Interviewer: An exposed protein strand offers backbone hydrogen bonds that water already satisfies, amid a mix of greasy and charged side chains. A binder has to be a better partner than water for all of them. Here the target is S-adenosylmethionine decarboxylase proenzyme from a Nitrospirota bacterium.

The target sequence is: MHALGRHLVLELNGCNPKLLNDVKRVEEIMVTAARIAKATIVGTHFHQFSPFGISGVVVIAESHVAVHTWPEHGYAAVDIFTCGETLTPEVAAQFLVEKFQARQPSLIELKRGLIPDSKPAKVASAKVTKVAKEVFAYGPPKELQVVS

The starting minibinder, 84 residues long, is: MTPLEMVLERIEEMARRLKPGNSMEVEVLEEDPKRGLFELHIIIYDENGYVLQRMKLWFDNVKPEDVDDVARKIEYLIRQFMVQ

Predicted starting complex, target first:
Amino acid sequence: MHALGRHLVLELNGCNPKLLNDVKRVEEIMVTAARIAKATIVGTHFHQFSPFGISGVVVIAESHVAVHTWPEHGYAAVDIFTCGETLTPEVAAQFLVEKFQARQPSLIELKRGLIPDSKPAKVASAKVTKVAKEVFAYGPPKELQVVS
Amino acid sequence: MTPLEMVLERIEEMARRLKPGNSMEVEVLEEDPKRGLFELHIIIYDENGYVLQRMKLWFDNVKPEDVDDVARKIEYLIRQFMVQ
């Protein structure tokens, strides 16, 4: 099974409200995030609402990076849609968590445009029927330290 | 119980409500209980073993009072594969 794209949905909770309401700063942060993900930027558009909030998009050759901010809630919603194999959108997501000072972030990655392969994953005659009845501890935690 | 353990119990309840023939695999990719940090890989299969949905979910600073919200988000993401 192949996917046409990766769609990262980033929830940035507990952000610094001043950062979220500064349209020049938000644009700088979003553009930088696209660059460190190795995206080719085509254009940008950022709009500041009254009395609060920003909506913006960085259009990239492979799709987009978009943001909506709610400074009054300390919250920003970001989505990163990428279709290229050379892109590193997870690096952009980590950068955004740090730069917006999100204290309670979450990230969801969806595979988009699932296409059946000419050779589907063959589980030899056995149907894979697995229910999350057990939790398996996996290897050591990621290296990042988050001050809380 | 850690926030991850609480979320996993909720996921197990969701798994019991999958449409007939559908199955779910959940893998814990990362956990730091002191931070309330965890990363899950969830794959949903049809009756023939083809992938219906594949997602990674990463959460940081989850507290016990946040577990209901996290579980509801997960349930919403997979609702089309569930009964009801």
């Amino acid at each position: 099974m192949h996917a046409l794209g990766r769609h990262l949905v980033l929830e940035l909770n507990g952000c610094n409200p001043k950062l979220l309401n500064d349209v020049k700063r938000v644009e700088e942060i979003m553009v930088t995030a696209a660059r460190i993900a190795k995206a080719t930027i085509v254009g940008t558009h950022f709009h500041q609402f009254s009395p609060f909030g920003i909506s913006g998009v960085v259009v990239i050759a492979e799709s987009h990076v978009a943001v909506h901010t709610w400074p009054e809630h300390g919250y920003a919603a970001v989505d990163i849609f990428t279709c290229g194999e050379t892109l590193t959108p997870e690096v952009a997501a980590q950068f955004l968590v740090e730069k917006f000072q999100a204290r309670q972030p979450s990230l969801i990655e969806l595979k988009r445009g699932l296409i059946p392969d000419s050779k589907p994953a063959k589980v030899a005659s056995a149907k894979v029927t697995k229910v999350a009845k057990e939790v398996f501890a996996y290897g050591p935690p990621k290296e990042l330290q988050v001050v809380s | 119980m850690t926030p991850l353990e609480m979320v996993l119990e909720r996921i197990e309840e969701m798994a019991r409500r999958l449409k007939p023939g559908n199955s779910m695999e959940v893998e814990v990719l990362e956990e730091d209980p002191k931070r309330g940090l965890f990363e899950l890989h969830i794959i949903i299969y049809d009756e023939n073993g083809y992938v219906l949905q594949r997602m990674k979910l990463w959460f940081d600073n989850v507290k016990p009072e946040d577990v209901d919200d996290v579980a509801r988000k997960i349930e919403y993401l997979i609702r089309q594969f569930m009964v009801q």

How do they meet?

Designer: Every structure and binding effect here is inferred by computation rather than measured. The binder's third strand pairs with the target's backbone from P105 to K111. From the binder's second helix, L77 rests against target I108, and K73 forms a salt bridge with target E11.

Interviewer: Binder E39, in the second strand, has no lasting contact with the target. True or false: E39K strengthens predicted binding.

Designer: False; predicted binding gets weaker. This candidate cannot be placed on the target with confidence, so contacts cannot explain why reversing the charge hurts. The starting design remains the current lead.

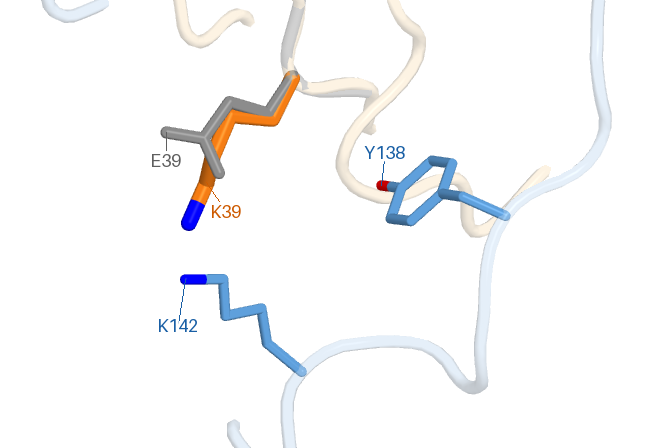
E39K is overlaid on the earlier pose near target Y138 and K142, with the old side chain gray, the new one orange and target residues blue. In every panel, a dashed line is a polar contact in that particular model; the discussion ignores those that don't recur across predictions.

Interviewer: Binder I11, in the first helix, also lacks a regular partner on the target. Does I11F reduce binding?

Designer: No, predicted binding holds. The binder shifts, the new ring meets target Y138, and other contacts form with target F136 and Y138. However, binder R54 loses its backbone hydrogen bond to target K111. The gains and the loss may cancel, and the mutation is not carried forward.

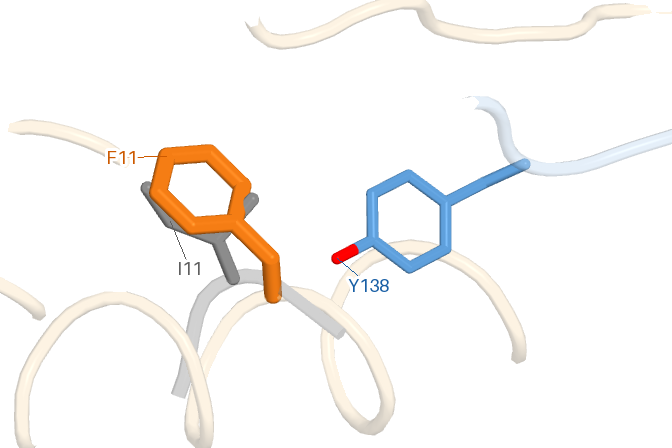
I11F is shown near target Y138, with the old binder overlaid on the new pose.

Interviewer: Binder R54, in the third strand, lies against target K111 and shares a backbone hydrogen bond with it. If we introduce R54D, should we expect the binder to improve?

Designer: Yes, a large improvement is expected. In an adjusted pose, aspartate keeps both contacts and adds a salt bridge to K111. Arginine puts one positive charge beside another, so the likely gain is from turning repulsion into attraction. This becomes the current lead.

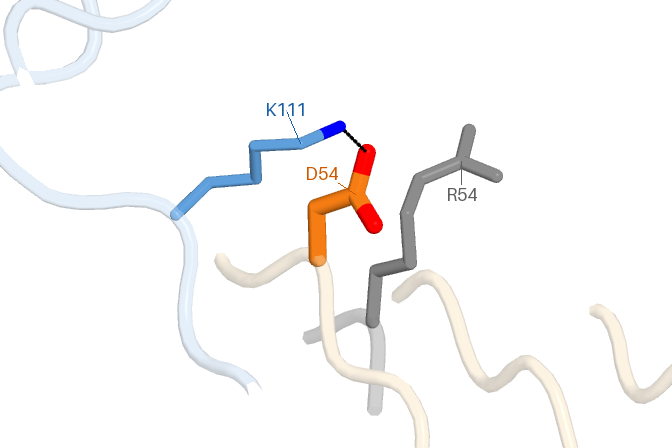
R54D is shown beside target K111.

Interviewer: Binder K56, in the third strand, pairs with the backbone of target E109, and binder D66, in the second helix, hydrogen-bonds to target Q104. Would you keep a candidate with K56E and D66L, or drop it?

Designer: Drop it; predicted binding suffers. E56 keeps the backbone bond and gains a salt bridge to target K111, but sits near the negative E109. L66 touches Q104 without a hydrogen bond, and as the pose moves, binder N61 loses its backbone bond to Q104 too. Charge repulsion, lost hydrogen bonds or both could be responsible.

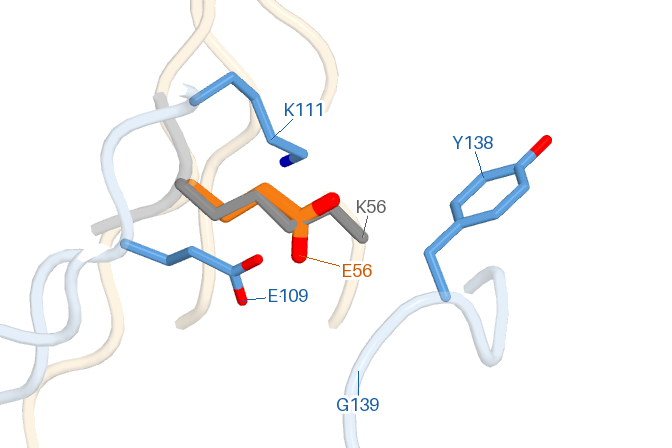
K56E is shown with target E109, K111, Y138 and G139.

Interviewer: Binder L77, in the second helix, leans on target I108. True or false: L77Y strengthens binding.

Designer: True, modelled binding improves. Tyrosine reaches both I108 and L110 of the target, probably covering more of the strand's hydrophobic face. Binder V51 also meets target L114, although the salt bridge from binder D54 is lost. The current lead now carries R54D and L77Y.

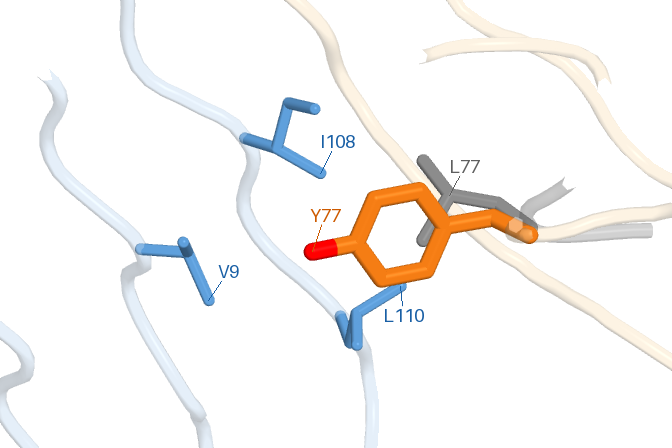
L77Y is shown with target V9, I108 and L110.

Interviewer: Binder E25, in the first strand, grazes target F136 and A137, while binder L57, in the third, sits against target I108. Do E25D and L57A together reduce binding?

Designer: No, they are predicted to increase it greatly. D25 only brushes target K127, F136 and A137, and A57 only brushes L107 and I108. But the binder resettles, bringing its M55 onto target I108 and its W58 onto target Q94. A smaller residue at 57 may let its neighbours fit better, though neither mutation can take the credit alone. Both join the current lead.

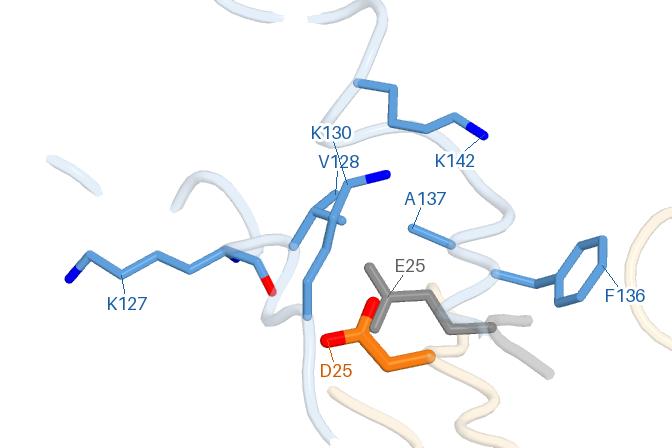
E25D is shown with target residues including K127, F136 and A137.

Interviewer: Binder V62, in the loop after the third strand, makes faint contact with target Q104. Should we expect V62Q to improve the binder?

Designer: No, expect a steep decline. Glutamine finds no stable partner and the pose changes. Binder W58 leaves target Q94, P105 and S106 for E109, while binder K73 gains a hydrogen bond to S106. Valine may support the loop shape that keeps the tryptophan seated, so a residue can matter while hardly touching the target.

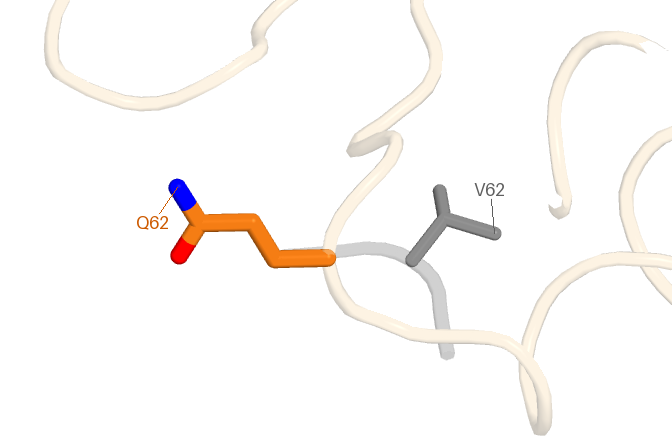
V62Q is shown with the old binder overlaid on the new pose and no target residue near enough to draw.

Interviewer: Binder V26, in the first strand, shares a backbone hydrogen bond with target F136. Would you keep V26L or drop it?

Designer: Either way; computed binding hardly moves. In a shifted pose, leucine loses that bond and just skims target A132 and K133. That suggests this particular pairing is dispensable. The current lead keeps valine.

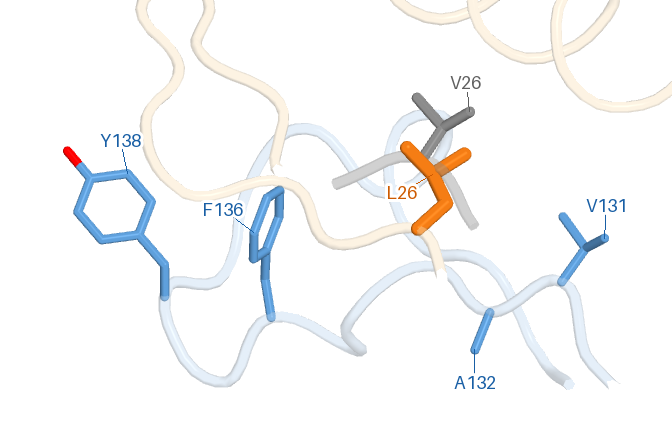
V26L is shown with target V131, A132, F136 and Y138.

Interviewer: On the same strand, binder V28 lightly touches target V131 through E134. True or false: V28K strengthens binding.

Designer: False; it is predicted to weaken. Lysine settles against target V131, and the repositioned binder gains salt bridges from its D25 to target K122 and its D54 to target K111. Binder W58 loses target Q94, however. Valine's preference for strands may matter, but the contacts give no clear cause. The mutation is left behind.

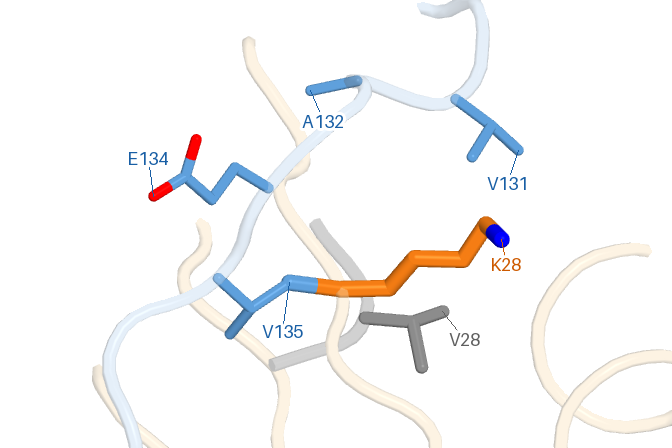
V28K is shown with target V131, A132, E134 and V135.

Interviewer: In the binder's first helix, L8 grazes target E134 and F136, and A15 rests on target Y138. Do L8D and A15E together reduce binding?

Designer: No, modelled binding holds. Neither acidic side chain keeps a target contact, and the altered pose separates binder Y50 from target P116 and binder W58 from target Q94. These helix contacts appear to contribute little. The current lead stays.

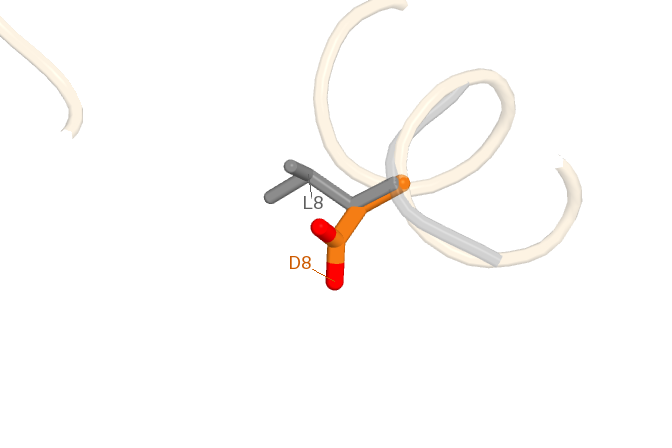
L8D is shown with the old binder overlaid on the new pose and no target residue within drawing range.

Interviewer: Binder D54, in the third strand, touches target K111 and bonds to its backbone. If we introduce D54Q, should we expect an improvement?

Designer: No, expect a decline. Glutamine keeps both contacts in a shifted pose, but is neutral. Aspartate is favored over both arginine and glutamine, which suggests that negative charge near K111 helps even without a persistent salt bridge. D54 stays.

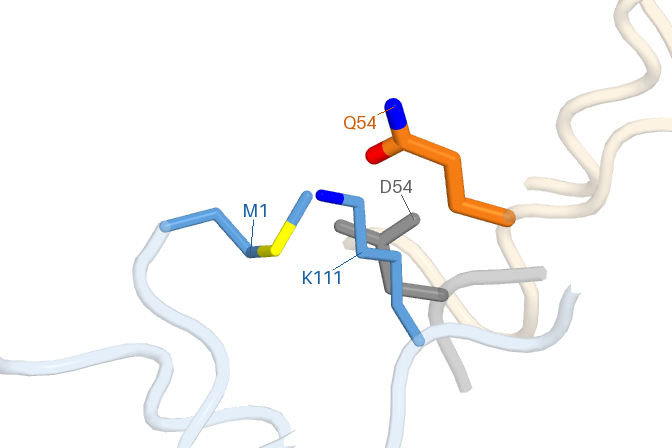
D54Q is shown with target M1 and K111.

Interviewer: Along that strand, binder K56 pairs with the backbone of target E109, and binder A57 skims target L107 and I108. Would you keep a candidate with K56R and A57L?

Designer: Drop it; predicted binding suffers badly. R56 retains the backbone bond and L57 presses on I108, but the pose moves and binder M55 loses I108. This fits the idea that bulk at 57 obstructs a better fit, though the arginine could share the blame.

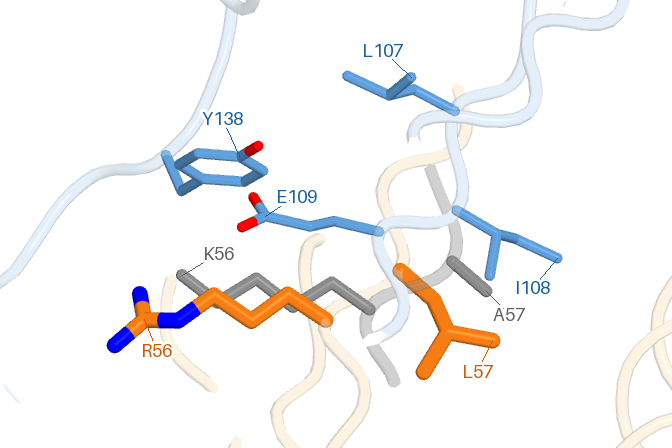
K56R and A57L are shown with target L107, I108, E109 and Y138.

Interviewer: Binder V51, in a loop, sits against target M1. True or false: V51I strengthens binding.

Designer: False; computed binding is essentially unchanged. Isoleucine still meets M1. A shift restores the salt bridge from binder D54 to target K111 but brings binder D25 near the like-charged target E134, and these may offset each other. The current lead is unchanged.

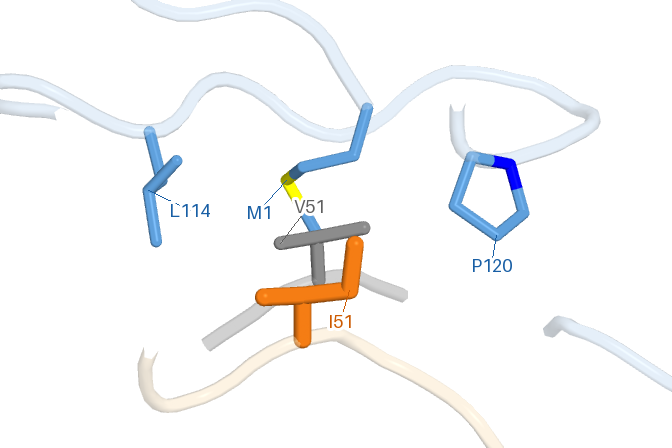
V51I is shown with target M1, L114 and P120.

Interviewer: Binder E12, in the first helix, just reaches target F136. Does E12Q reduce binding?

Designer: No, binding is expected to hold. The pose moves and glutamine has no consistent target contact. Such a marginal contact probably leaves little to lose, and the current lead keeps E12.

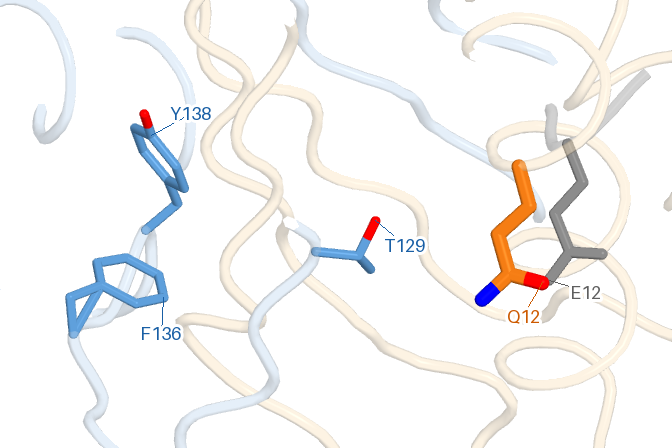
E12Q is shown with target T129, F136 and Y138.

Interviewer: In the same helix, binder A15 lies on target Y138. Should we expect A15I to improve the binder?

Designer: No, expect no meaningful change. Isoleucine has no firm partner in the rearranged complex. Binder Q53 and F81 meet target L110, and Q53 bonds to the backbone of target K111, while binder D54, M55 and W58 each lose a contact. The exchange seems roughly even, and alanine stays.

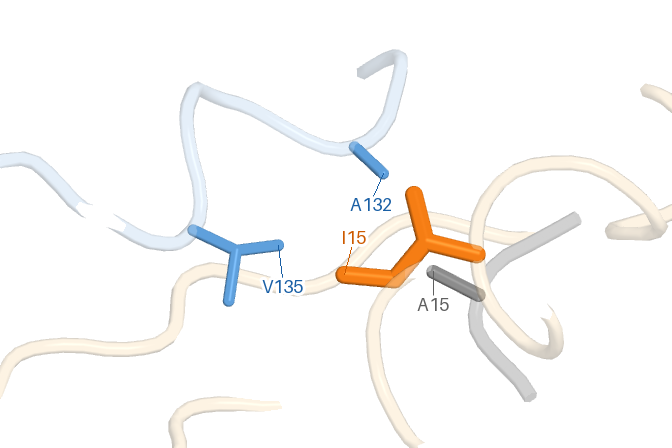
A15I is shown near target A132 and V135, with the old binder overlaid on the new pose.

Interviewer: Binder E12 brushes target F136 from the first helix, and binder E31 brushes target K133 from the first strand. Would you keep or drop E12V with E31Y?

Designer: Either way; predicted binding stays about level. In a new pose, V12 meets target E143 and L144, Y31 meets target V135, and binder L4 and E5 gain contacts nearby. This end of the target may be adaptable enough to accept new partners with little net gain. Neither mutation is carried forward.

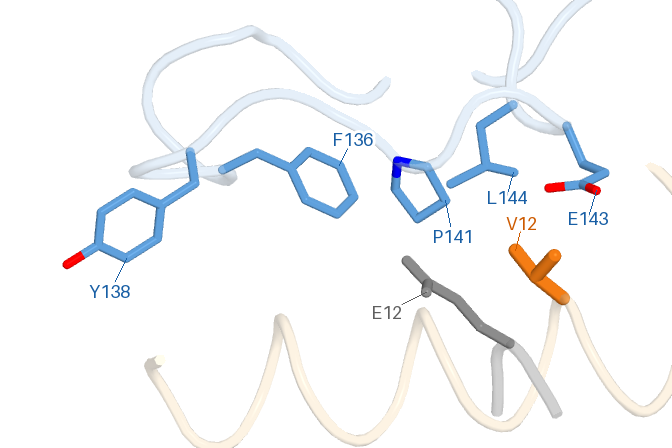
E12V is shown with target residues including F136, E143 and L144.

Interviewer: Binder W58, in the third strand, lies across target Q94, P105, S106 and L107, and bonds to the backbone of L107. True or false: W58T strengthens binding.

Designer: False; modelled binding gets weaker. The pose shifts, and threonine keeps the backbone bond but none of the packing. It suits a strand, yet is probably too small to cover the surface that tryptophan does. W58 stays.

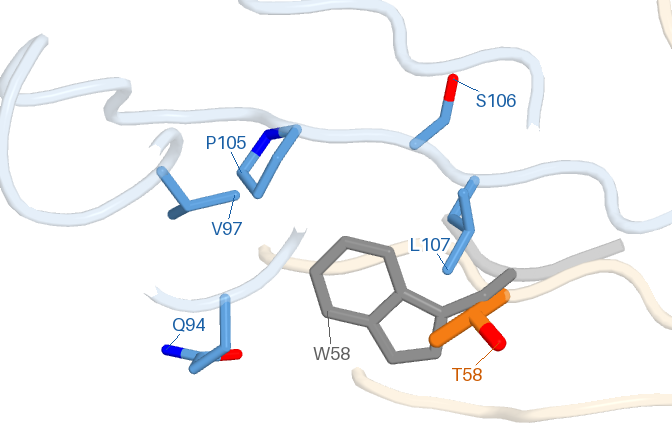
W58T is shown with target Q94, V97, P105, S106 and L107.

Interviewer: Which design ranks best overall?

Designer: The one carrying E25D, R54D, L57A and L77Y. It is predicted to bind far better than the start, and its interface is modelled with confidence.

Its sequence is: MTPLEMVLERIEEMARRLKPGNSMDVEVLEEDPKRGLFELHIIIYDENGYVLQDMKAWFDNVKPEDVDDVARKIEYYIRQFMVQ

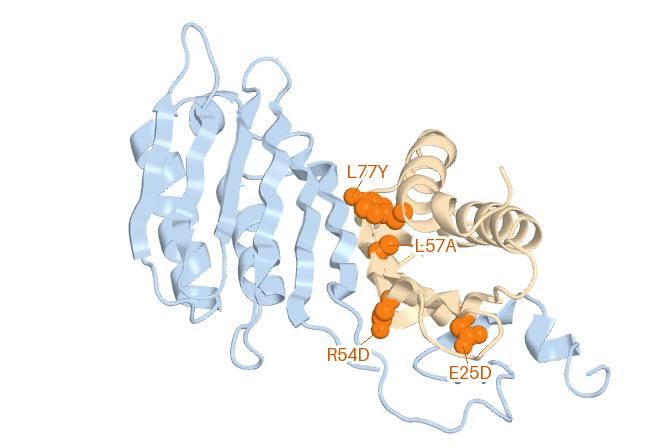
The whole final complex is shown with the target pale blue, the binder pale orange and the side chains that differ from the start as orange spheres.

Interviewer: What does this target want from a binder?

Designer: The predictions favor a strand paired with target P105 through K111, using the backbones of binder positions 54, 56, 58 and 60. They favor a negative side chain at 54 beside target K111, a broad aromatic at 58 over target P105 to L107, and tyrosine at 77 across target I108 and L110. A small residue at 57 also looks useful, with binder M55 reaching I108, although that evidence comes from paired mutations and the gain arrives together with E25D.

Around this core, they favor keeping the binder's valines at 28 and 62, its glutamate at 39 and, less certainly, K56 and the hydrogen bonds from N61 and D66 to target Q104. They argue against removing the negative charge at 54, shrinking 58 to threonine, putting glutamine at 62 and probably crowding 57. Extra contacts between the binder's first helix and the target's C-terminal stretch bring no clear predicted benefit, so the fit and charge along the paired strand come first.